Q: The target is the XisI protein from Runella, or possibly one domain of it: MDKLIFYKSVVQNIMNTIVSDFQSATQPFQMQMIKDDSHGQYLLFQNDWHNERRLYGPILHMEVASSGKVWIHYDGTDLVVVEQLLEAGIPKEDIVLGLRSPVVRTDTGFAVA

The starting minibinder is: NPPLPKAEVEEIFKLAAEAVKNDDMEGLKKLREPLSNLTDEQGSELIDRLFDADDNVNKFAFFLKRAIYSQ

The predicted pose of the binder on its target:
Amino acid sequence: MDKLIFYKSVVQNIMNTIVSDFQSATQPFQMQMIKDDSHGQYLLFQNDWHNERRLYGPILHMEVASSGKVWIHYDGTDLVVVEQLLEAGIPKEDIVLGLRSPVVRTDTGFAVA
Amino acid sequence: NPPLPKAEVEEIFKLAAEAVKNDDMEGLKKLREPLSNLTDEQGSELIDRLFDADDNVNKFAFFLKRAIYSQ
């Protein structure tokens, strides 16, 4: 399997599991998976209401870059997505914690870019 | 489960509001278990009060709803 195809499948499986888990909750959270497979962009997005309050914005944004790196650009979850990537077989050197500044990334043990 | 006492709900609100104001997801995560003890009604009202205090709540809404309503 092509490495990029495999990484894209891992990212999508993680996001699909999140969507599926919350569809079965007692108070389901309205979320949408928005994707561009050709550019490796994957976004879970909230577009909902809590009473009269607007719930709007990203929940989780990951990218599979053409360089072979998986970026975590935004993570508003408590699900420790990086551990799920590791468990699926994506090595640390291929994961970029894009939610941290480039300076901070040098101390994480993950890829800088 | 029975509703939490008002004083306990107020403490959860204060800690959650402080974490939201300070953009502190790690602080908010420490409230996972207290948040899970809220009834659905108490949780809905807490989310509304958090929005009244700070629009930054939107960034944490997924976590809050997961902690309150999950399982």

A: Every structure and every effect on binding here comes from a model's predictions, with nothing measured in an assay.

Q: The first trial is F to I at position 51, in the binder's helix 3, where F51 packs against the target's R53 and L55. Is that a predicted upgrade or downgrade for binding?

A: A downgrade, so F51 stays. The model cannot place this variant with confidence, leaving no new contacts to interpret. A branched isoleucine may be a poor substitute for a flat ring against those side chains.

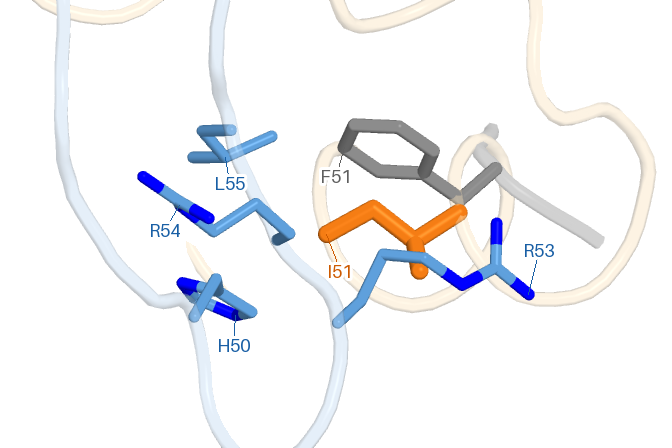
F to I at binder position 51 near target H50, R53, R54 and L55, with the old side chain gray, the new one orange and target residues blue. Dashes in these pictures mark polar contacts in a single prediction; some don't hold up in repeat predictions, and the text doesn't count them.

Q: Next come D to Q at position 52 and N to Y at position 58. D52 forms a salt bridge with target R53, while N58, in helix 4, hydrogen-bonds to target Q46 and the backbone of Y56. Would the pair be expected to mature affinity?

A: No, it erodes predicted affinity and is dropped. The pose is too uncertain to read. Losing the charge or replacing a compact amide with a bulky ring could each hurt, and this trial cannot separate them.

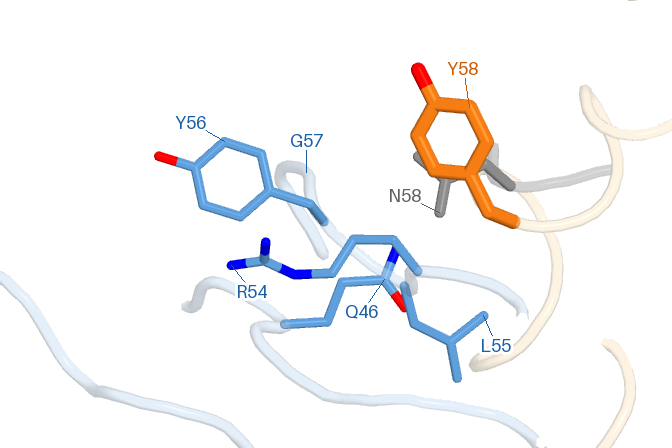
N to Y at binder position 58, with target Q46, R54, L55, Y56 and G57.

Q: K29, in the binder's helix 2, lies against target D78. Does K to S at position 29 do anything to predicted binding?

A: Yes, it strengthens it in the model, and S29 joins the baseline. Serine only grazes D78, but binder M25 now packs on target T77, A61 meets target L55, and N58 gains a hydrogen bond to Q46. The lysine had no salt bridge to lose, and trimming it may let the binder settle more closely.

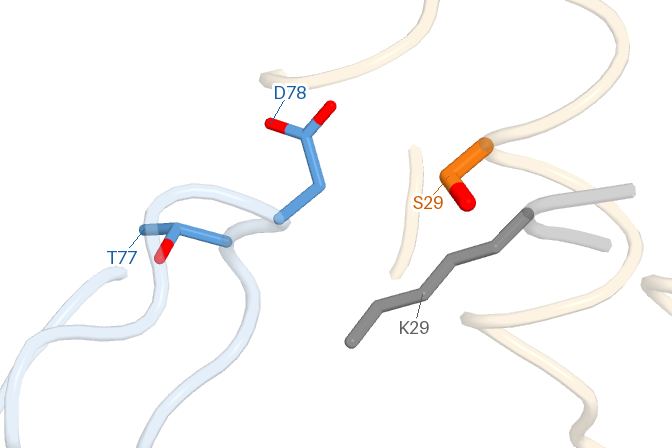
K to S at binder position 29, with target T77 and D78.

Q: I'm deciding whether to order S to E at position 44. This helix 3 serine hydrogen-bonds to target N51 and, through its backbone, to H50. Is the variant predicted to bind better or worse than the baseline?

A: Worse, so S44 remains. Glutamate keeps those bonds and adds packing on H50, and S29 touches D78. However, binder D48 loses its backbone hydrogen bond to target R53, and N58 gives up its recent bond to Q46. Accommodating the longer side chain may shift the binder slightly.

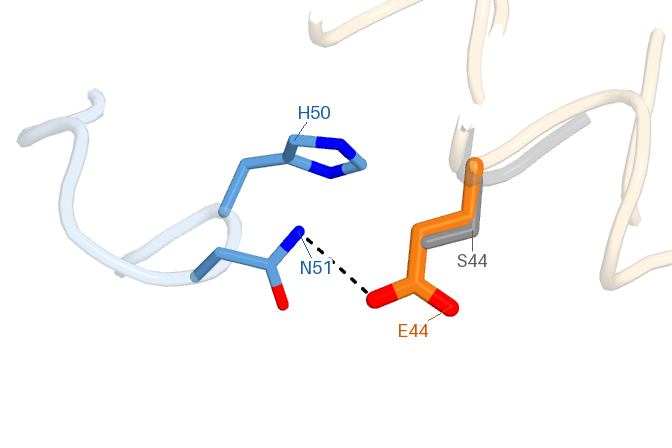
S to E at binder position 44, with target H50 and N51.

Q: What about D to W at position 52, replacing the helix 3 aspartate that pairs with target R53? Does the model see an upgrade or a downgrade?

A: A downgrade, and it is set aside. Tryptophan hardly reaches R53. Binder D55 picks up a salt bridge to that arginine, but D48 loses both its salt bridge and its backbone bond there, and N58 loses a bond to Q46. The acid at 52 probably helps hold R53 where D48 can engage it.

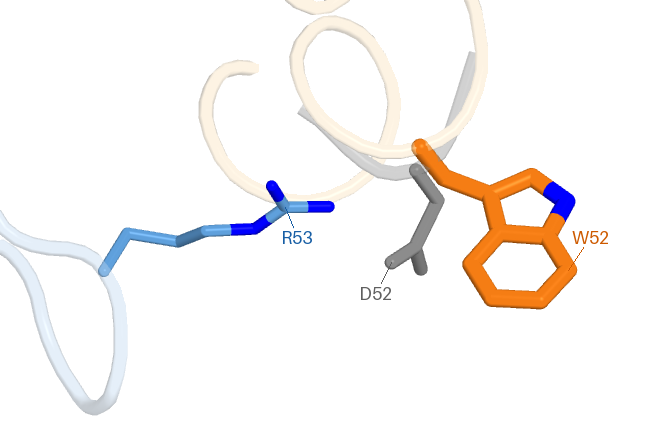
D to W at binder position 52, with target R53.

Q: Would F to D at position 51, where the ring rests on target R53 and L55, count as affinity-maturing in the predictions?

A: No, predicted affinity falls sharply, and F51 is kept. Aspartate barely contacts R53 and leaves L55 altogether. The backbones of binder I47 and L50 now bond to R53, but the D48 salt bridge is lost, as is M25's packing on T77. Even beside an arginine, this position seems to need a broad nonpolar surface more than a negative charge.

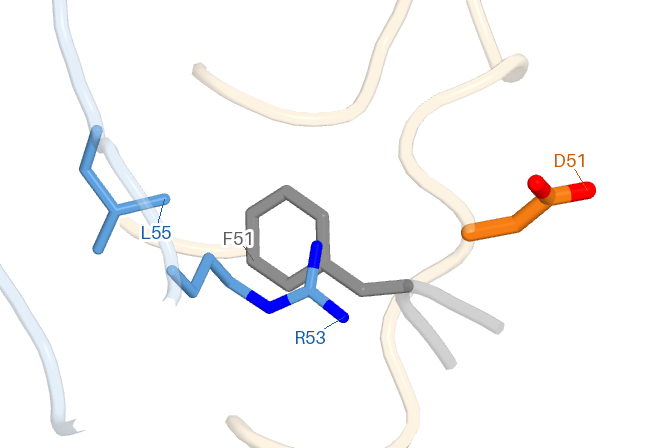
F to D at binder position 51, with target R53 and L55.

Q: Now take F to Y at position 60 with K to Y at position 65, both in helix 4. F60 has no stable target contact, while K65 packs on target F29 and L55 and hydrogen-bonds to H50. Do they do anything to modelled binding?

A: Yes, they strengthen it, and both enter the baseline. Y65 keeps the lysine's partners and extends its packing to target F22, Q27, P28 and H50. Binder F62 gains target L79, though A61 slips off L55. Tyrosine offers a ring for this largely nonpolar patch while still able to hydrogen-bond. Y60 stays clear of the target, so Y65 is the likelier contributor, but neither mutation is tested alone.

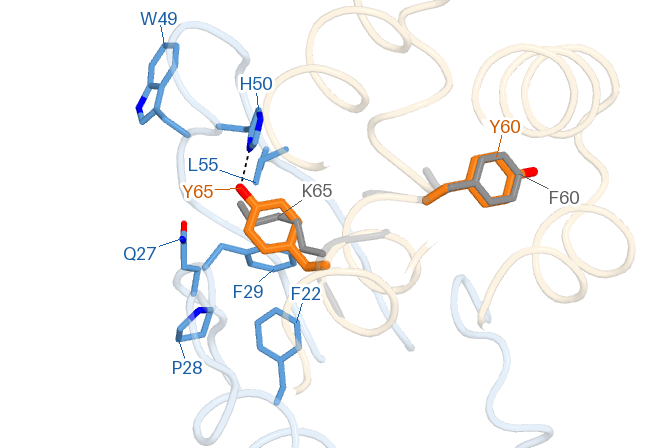
K to Y at binder position 65 and F to Y at position 60, with target F22, Q27, P28, F29, W49, H50 and L55.

Q: Suppose I order M to D at position 25, in helix 2, where methionine packs on target T77. Should I expect better or worse binding than the baseline?

A: Much worse in the prediction, so M25 stays. Aspartate makes no lasting target contact. N58 gains a bond to the backbone of target R54, but D48 loses its bonds to R53 and Y65 comes off P28. A short acid probably cannot cover T77, and nearby target D78 may repel it.

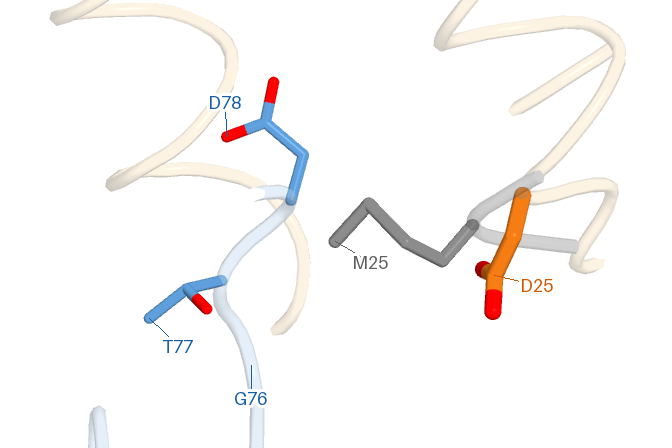
M to D at binder position 25, with target G76, T77 and D78.

Q: The next trial combines F to L at position 51 with A to L at position 61. F51 sits on target R53 and L55, and A61, in helix 4, only brushes target F29, Q46 and L55. Predicted upgrade or downgrade?

A: A large downgrade, and neither is carried forward. L51 still packs on R53 and L55, and L61 packs on Q46 and L55. Yet D48's bonds to R53 disappear, along with a bond from N58 to Q46. Losing the ring or adding bulk at 61 could disturb that polar network, and the blame cannot be assigned.

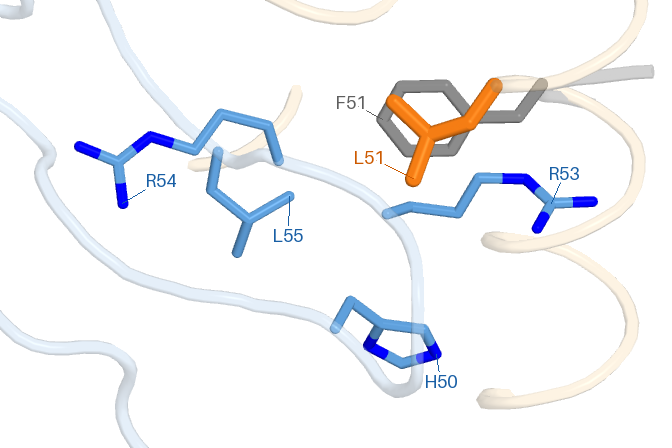
F to L at binder position 51, with target H50, R53, R54 and L55.

Q: Binder N58 hydrogen-bonds to target Q46 and the backbone of Y56. Would N to S at position 58 be expected to mature affinity?

A: No, it badly erodes predicted affinity, so N58 is retained. Only the bond from the binder's backbone to Q46 survives at this position, and binder Y69 loses its backbone-to-backbone bond with target T26. Asparagine's amide can donate and accept hydrogen bonds, and serine is probably too short to span the same partners.

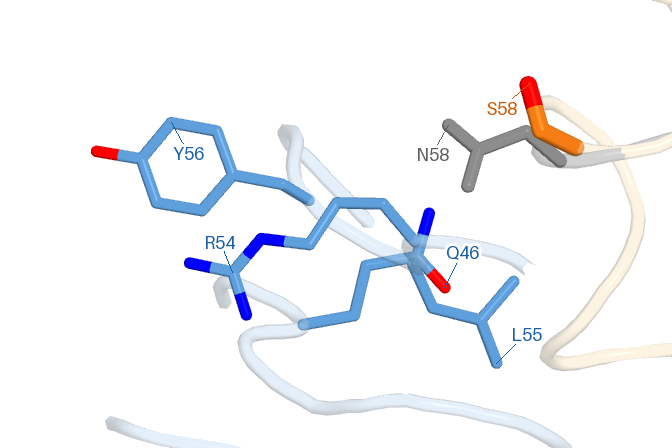
N to S at binder position 58, with target Q46, R54, L55 and Y56.

Q: E11, in the binder's helix 1, has no steady contact with the target. Does E to R at position 11 do anything to computed binding?

A: Yes, it strengthens it, and R11 becomes part of the baseline. The arginine has no steady target contact either, although binder A61 now packs on target F29 and L55. The effect is presumably indirect, and the contacts do not explain it.

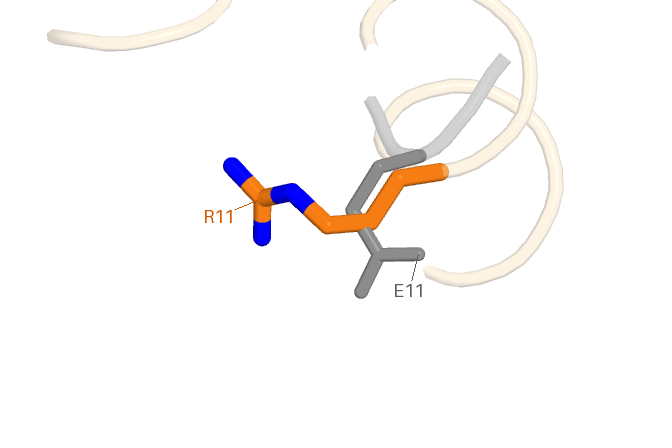
E to R at binder position 11, with no target residue close enough to draw.

Q: I'm weighing an order for D to R at position 52, the salt-bridge partner of target R53. Is predicted binding better or worse than the baseline's?

A: Worse, and D52 is kept. The mutation puts a positive charge next to R53. D48 loses its bonds to that residue, and A61 leaves F29. Repulsion may contribute, but uncharged tryptophan also fares worse, so the shared problem is probably the missing acid.

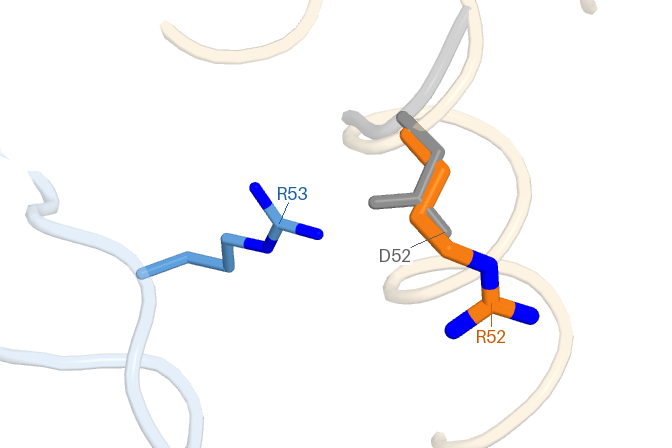
D to R at binder position 52, with target R53.

Q: Is F to N at position 51, in place of the ring against target R53 and L55, an upgrade or a downgrade in the model?

A: A steep downgrade, so the baseline stands. Asparagine touches R53 but not L55, D48 loses its bonds to R53, and N58 loses one to Q46. Together with the other variants here, this suggests that phenylalanine's size and flat face both cover L55 and help position R53.

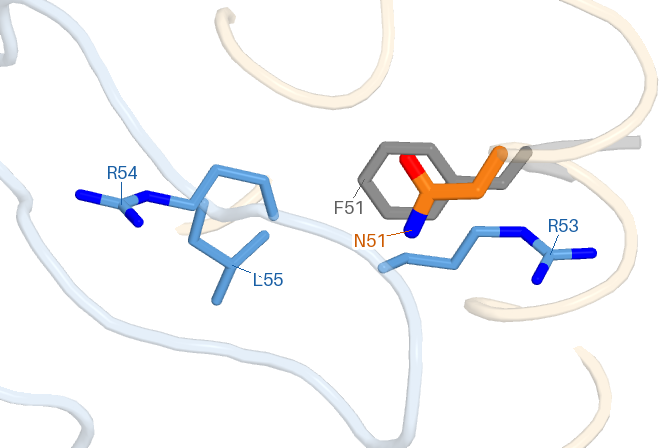
F to N at binder position 51, with target R53, R54 and L55.

Q: Binder A61 now packs on target F29 and L55. Would A to E at position 61 mature affinity, as predicted?

A: No, predicted affinity drops a long way, and A61 remains. Glutamate stays on L55 and forms a salt bridge with R53, to which Y65 also bonds. But the F29 contact goes, and binder S44 loses its hydrogen bonds to target H50 and N51. Drawing R53 toward helix 4 may distort that part of the target. The earlier pair containing leucine here also fits a preference for a small residue, without proving it.

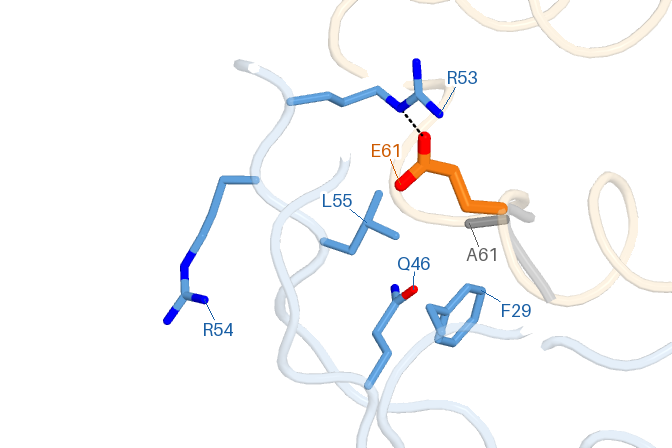
A to E at binder position 61, with target F29, Q46, R53, R54 and L55.

Q: Binder Y65 packs on target F22, Q27, P28, F29, H50 and L55, and hydrogen-bonds to H50. Does Y to D at position 65 do anything to predicted binding?

A: Yes, it weakens it greatly, so Y65 stays. The model finds no reliable arrangement for the complex. Lysine and tyrosine both have the reach and nonpolar surface to lie on this patch, which aspartate lacks, and that probably explains the drop.

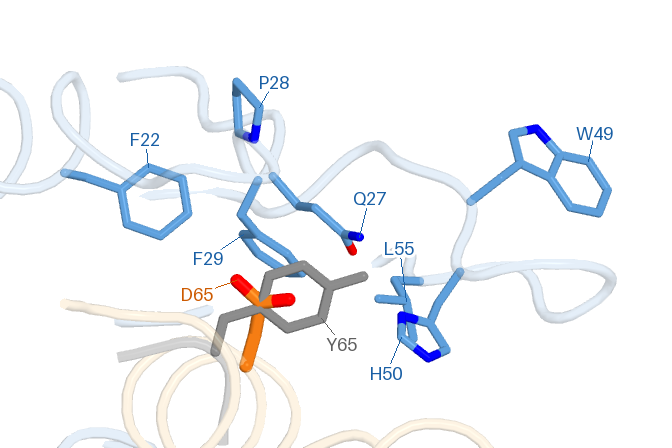
Y to D at binder position 65, with target F22, Q27, P28, F29, W49, H50 and L55.

Q: Say I order F to N at position 62 with Q to H at position 71. F62, in helix 4, packs on target I18, F22, M31, I59, T77 and L79, and Q71, at the binder's tail, hydrogen-bonds to target T26. Is modelled binding better or worse than the baseline's?

A: Far worse, and both are discarded. N62 retains only I59, and H71 scarcely touches T26. Taking a ring out of a hydrophobic pocket is the likelier cause, though the pairing leaves that unproven.

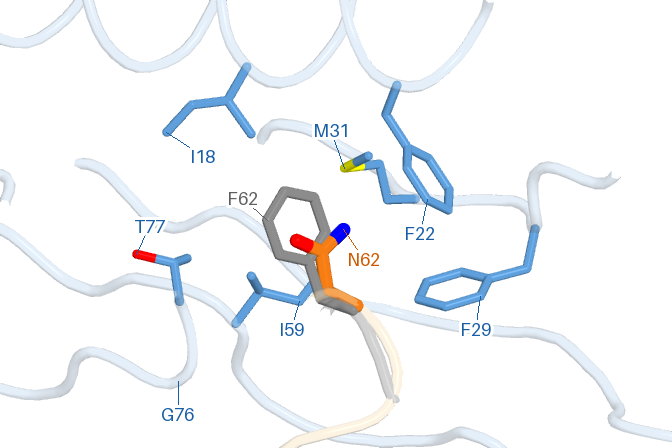
F to N at binder position 62, with target I18, F22, F29, M31, I59, G76 and T77.

Q: Which design comes out best overall?

A: The one carrying E to R at position 11, K to S at position 29, F to Y at position 60 and K to Y at position 65. It is predicted to bind far better than the start, with a confidently modelled interface.

Its sequence is: NPPLPKAEVERIFKLAAEAVKNDDMEGLSKLREPLSNLTDEQGSELIDRLFDADDNVNKYAFFLYRAIYSQ

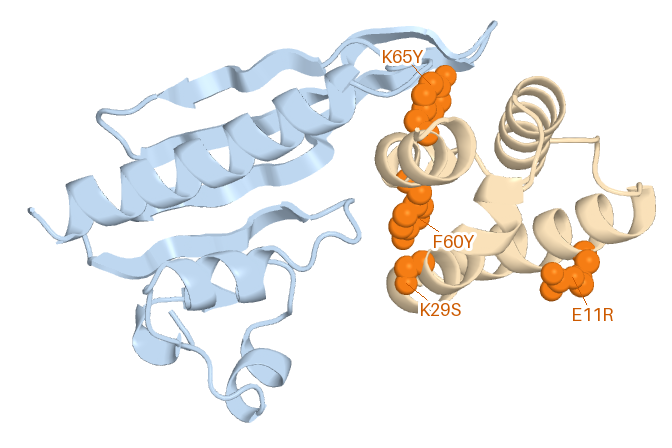
The whole final complex, with the target pale blue, the binder pale orange and the side chains that differ from the start as orange spheres.

Q: So what does this target want from a binder?

A: The predictions favor aromatic side chains on its nonpolar patches: binder F62 in the pocket around target I18, F22, M31 and I59, Y65 across F22, P28, F29 and L55, and F51 against R53 and L55. Binder M25 adds nonpolar cover over T77.

Around those, they favor well-placed polar partners: acids at binder 48 and 52 for target R53, an asparagine at 58 for Q46 and the Y56 backbone, and a serine at 44 for H50 and N51. Binder R32 and R66 pair with target D78 in the model, though neither is tested. Small residues appear to suit binder positions 29 and 61.

The predictions argue against short polar or acidic residues at the packing positions, removing the acid at 52, and longer side chains at 44 or 61. Above all, they warn against gaining a local contact at the cost of the hydrogen bonds and salt bridges around target H50, N51 and R53.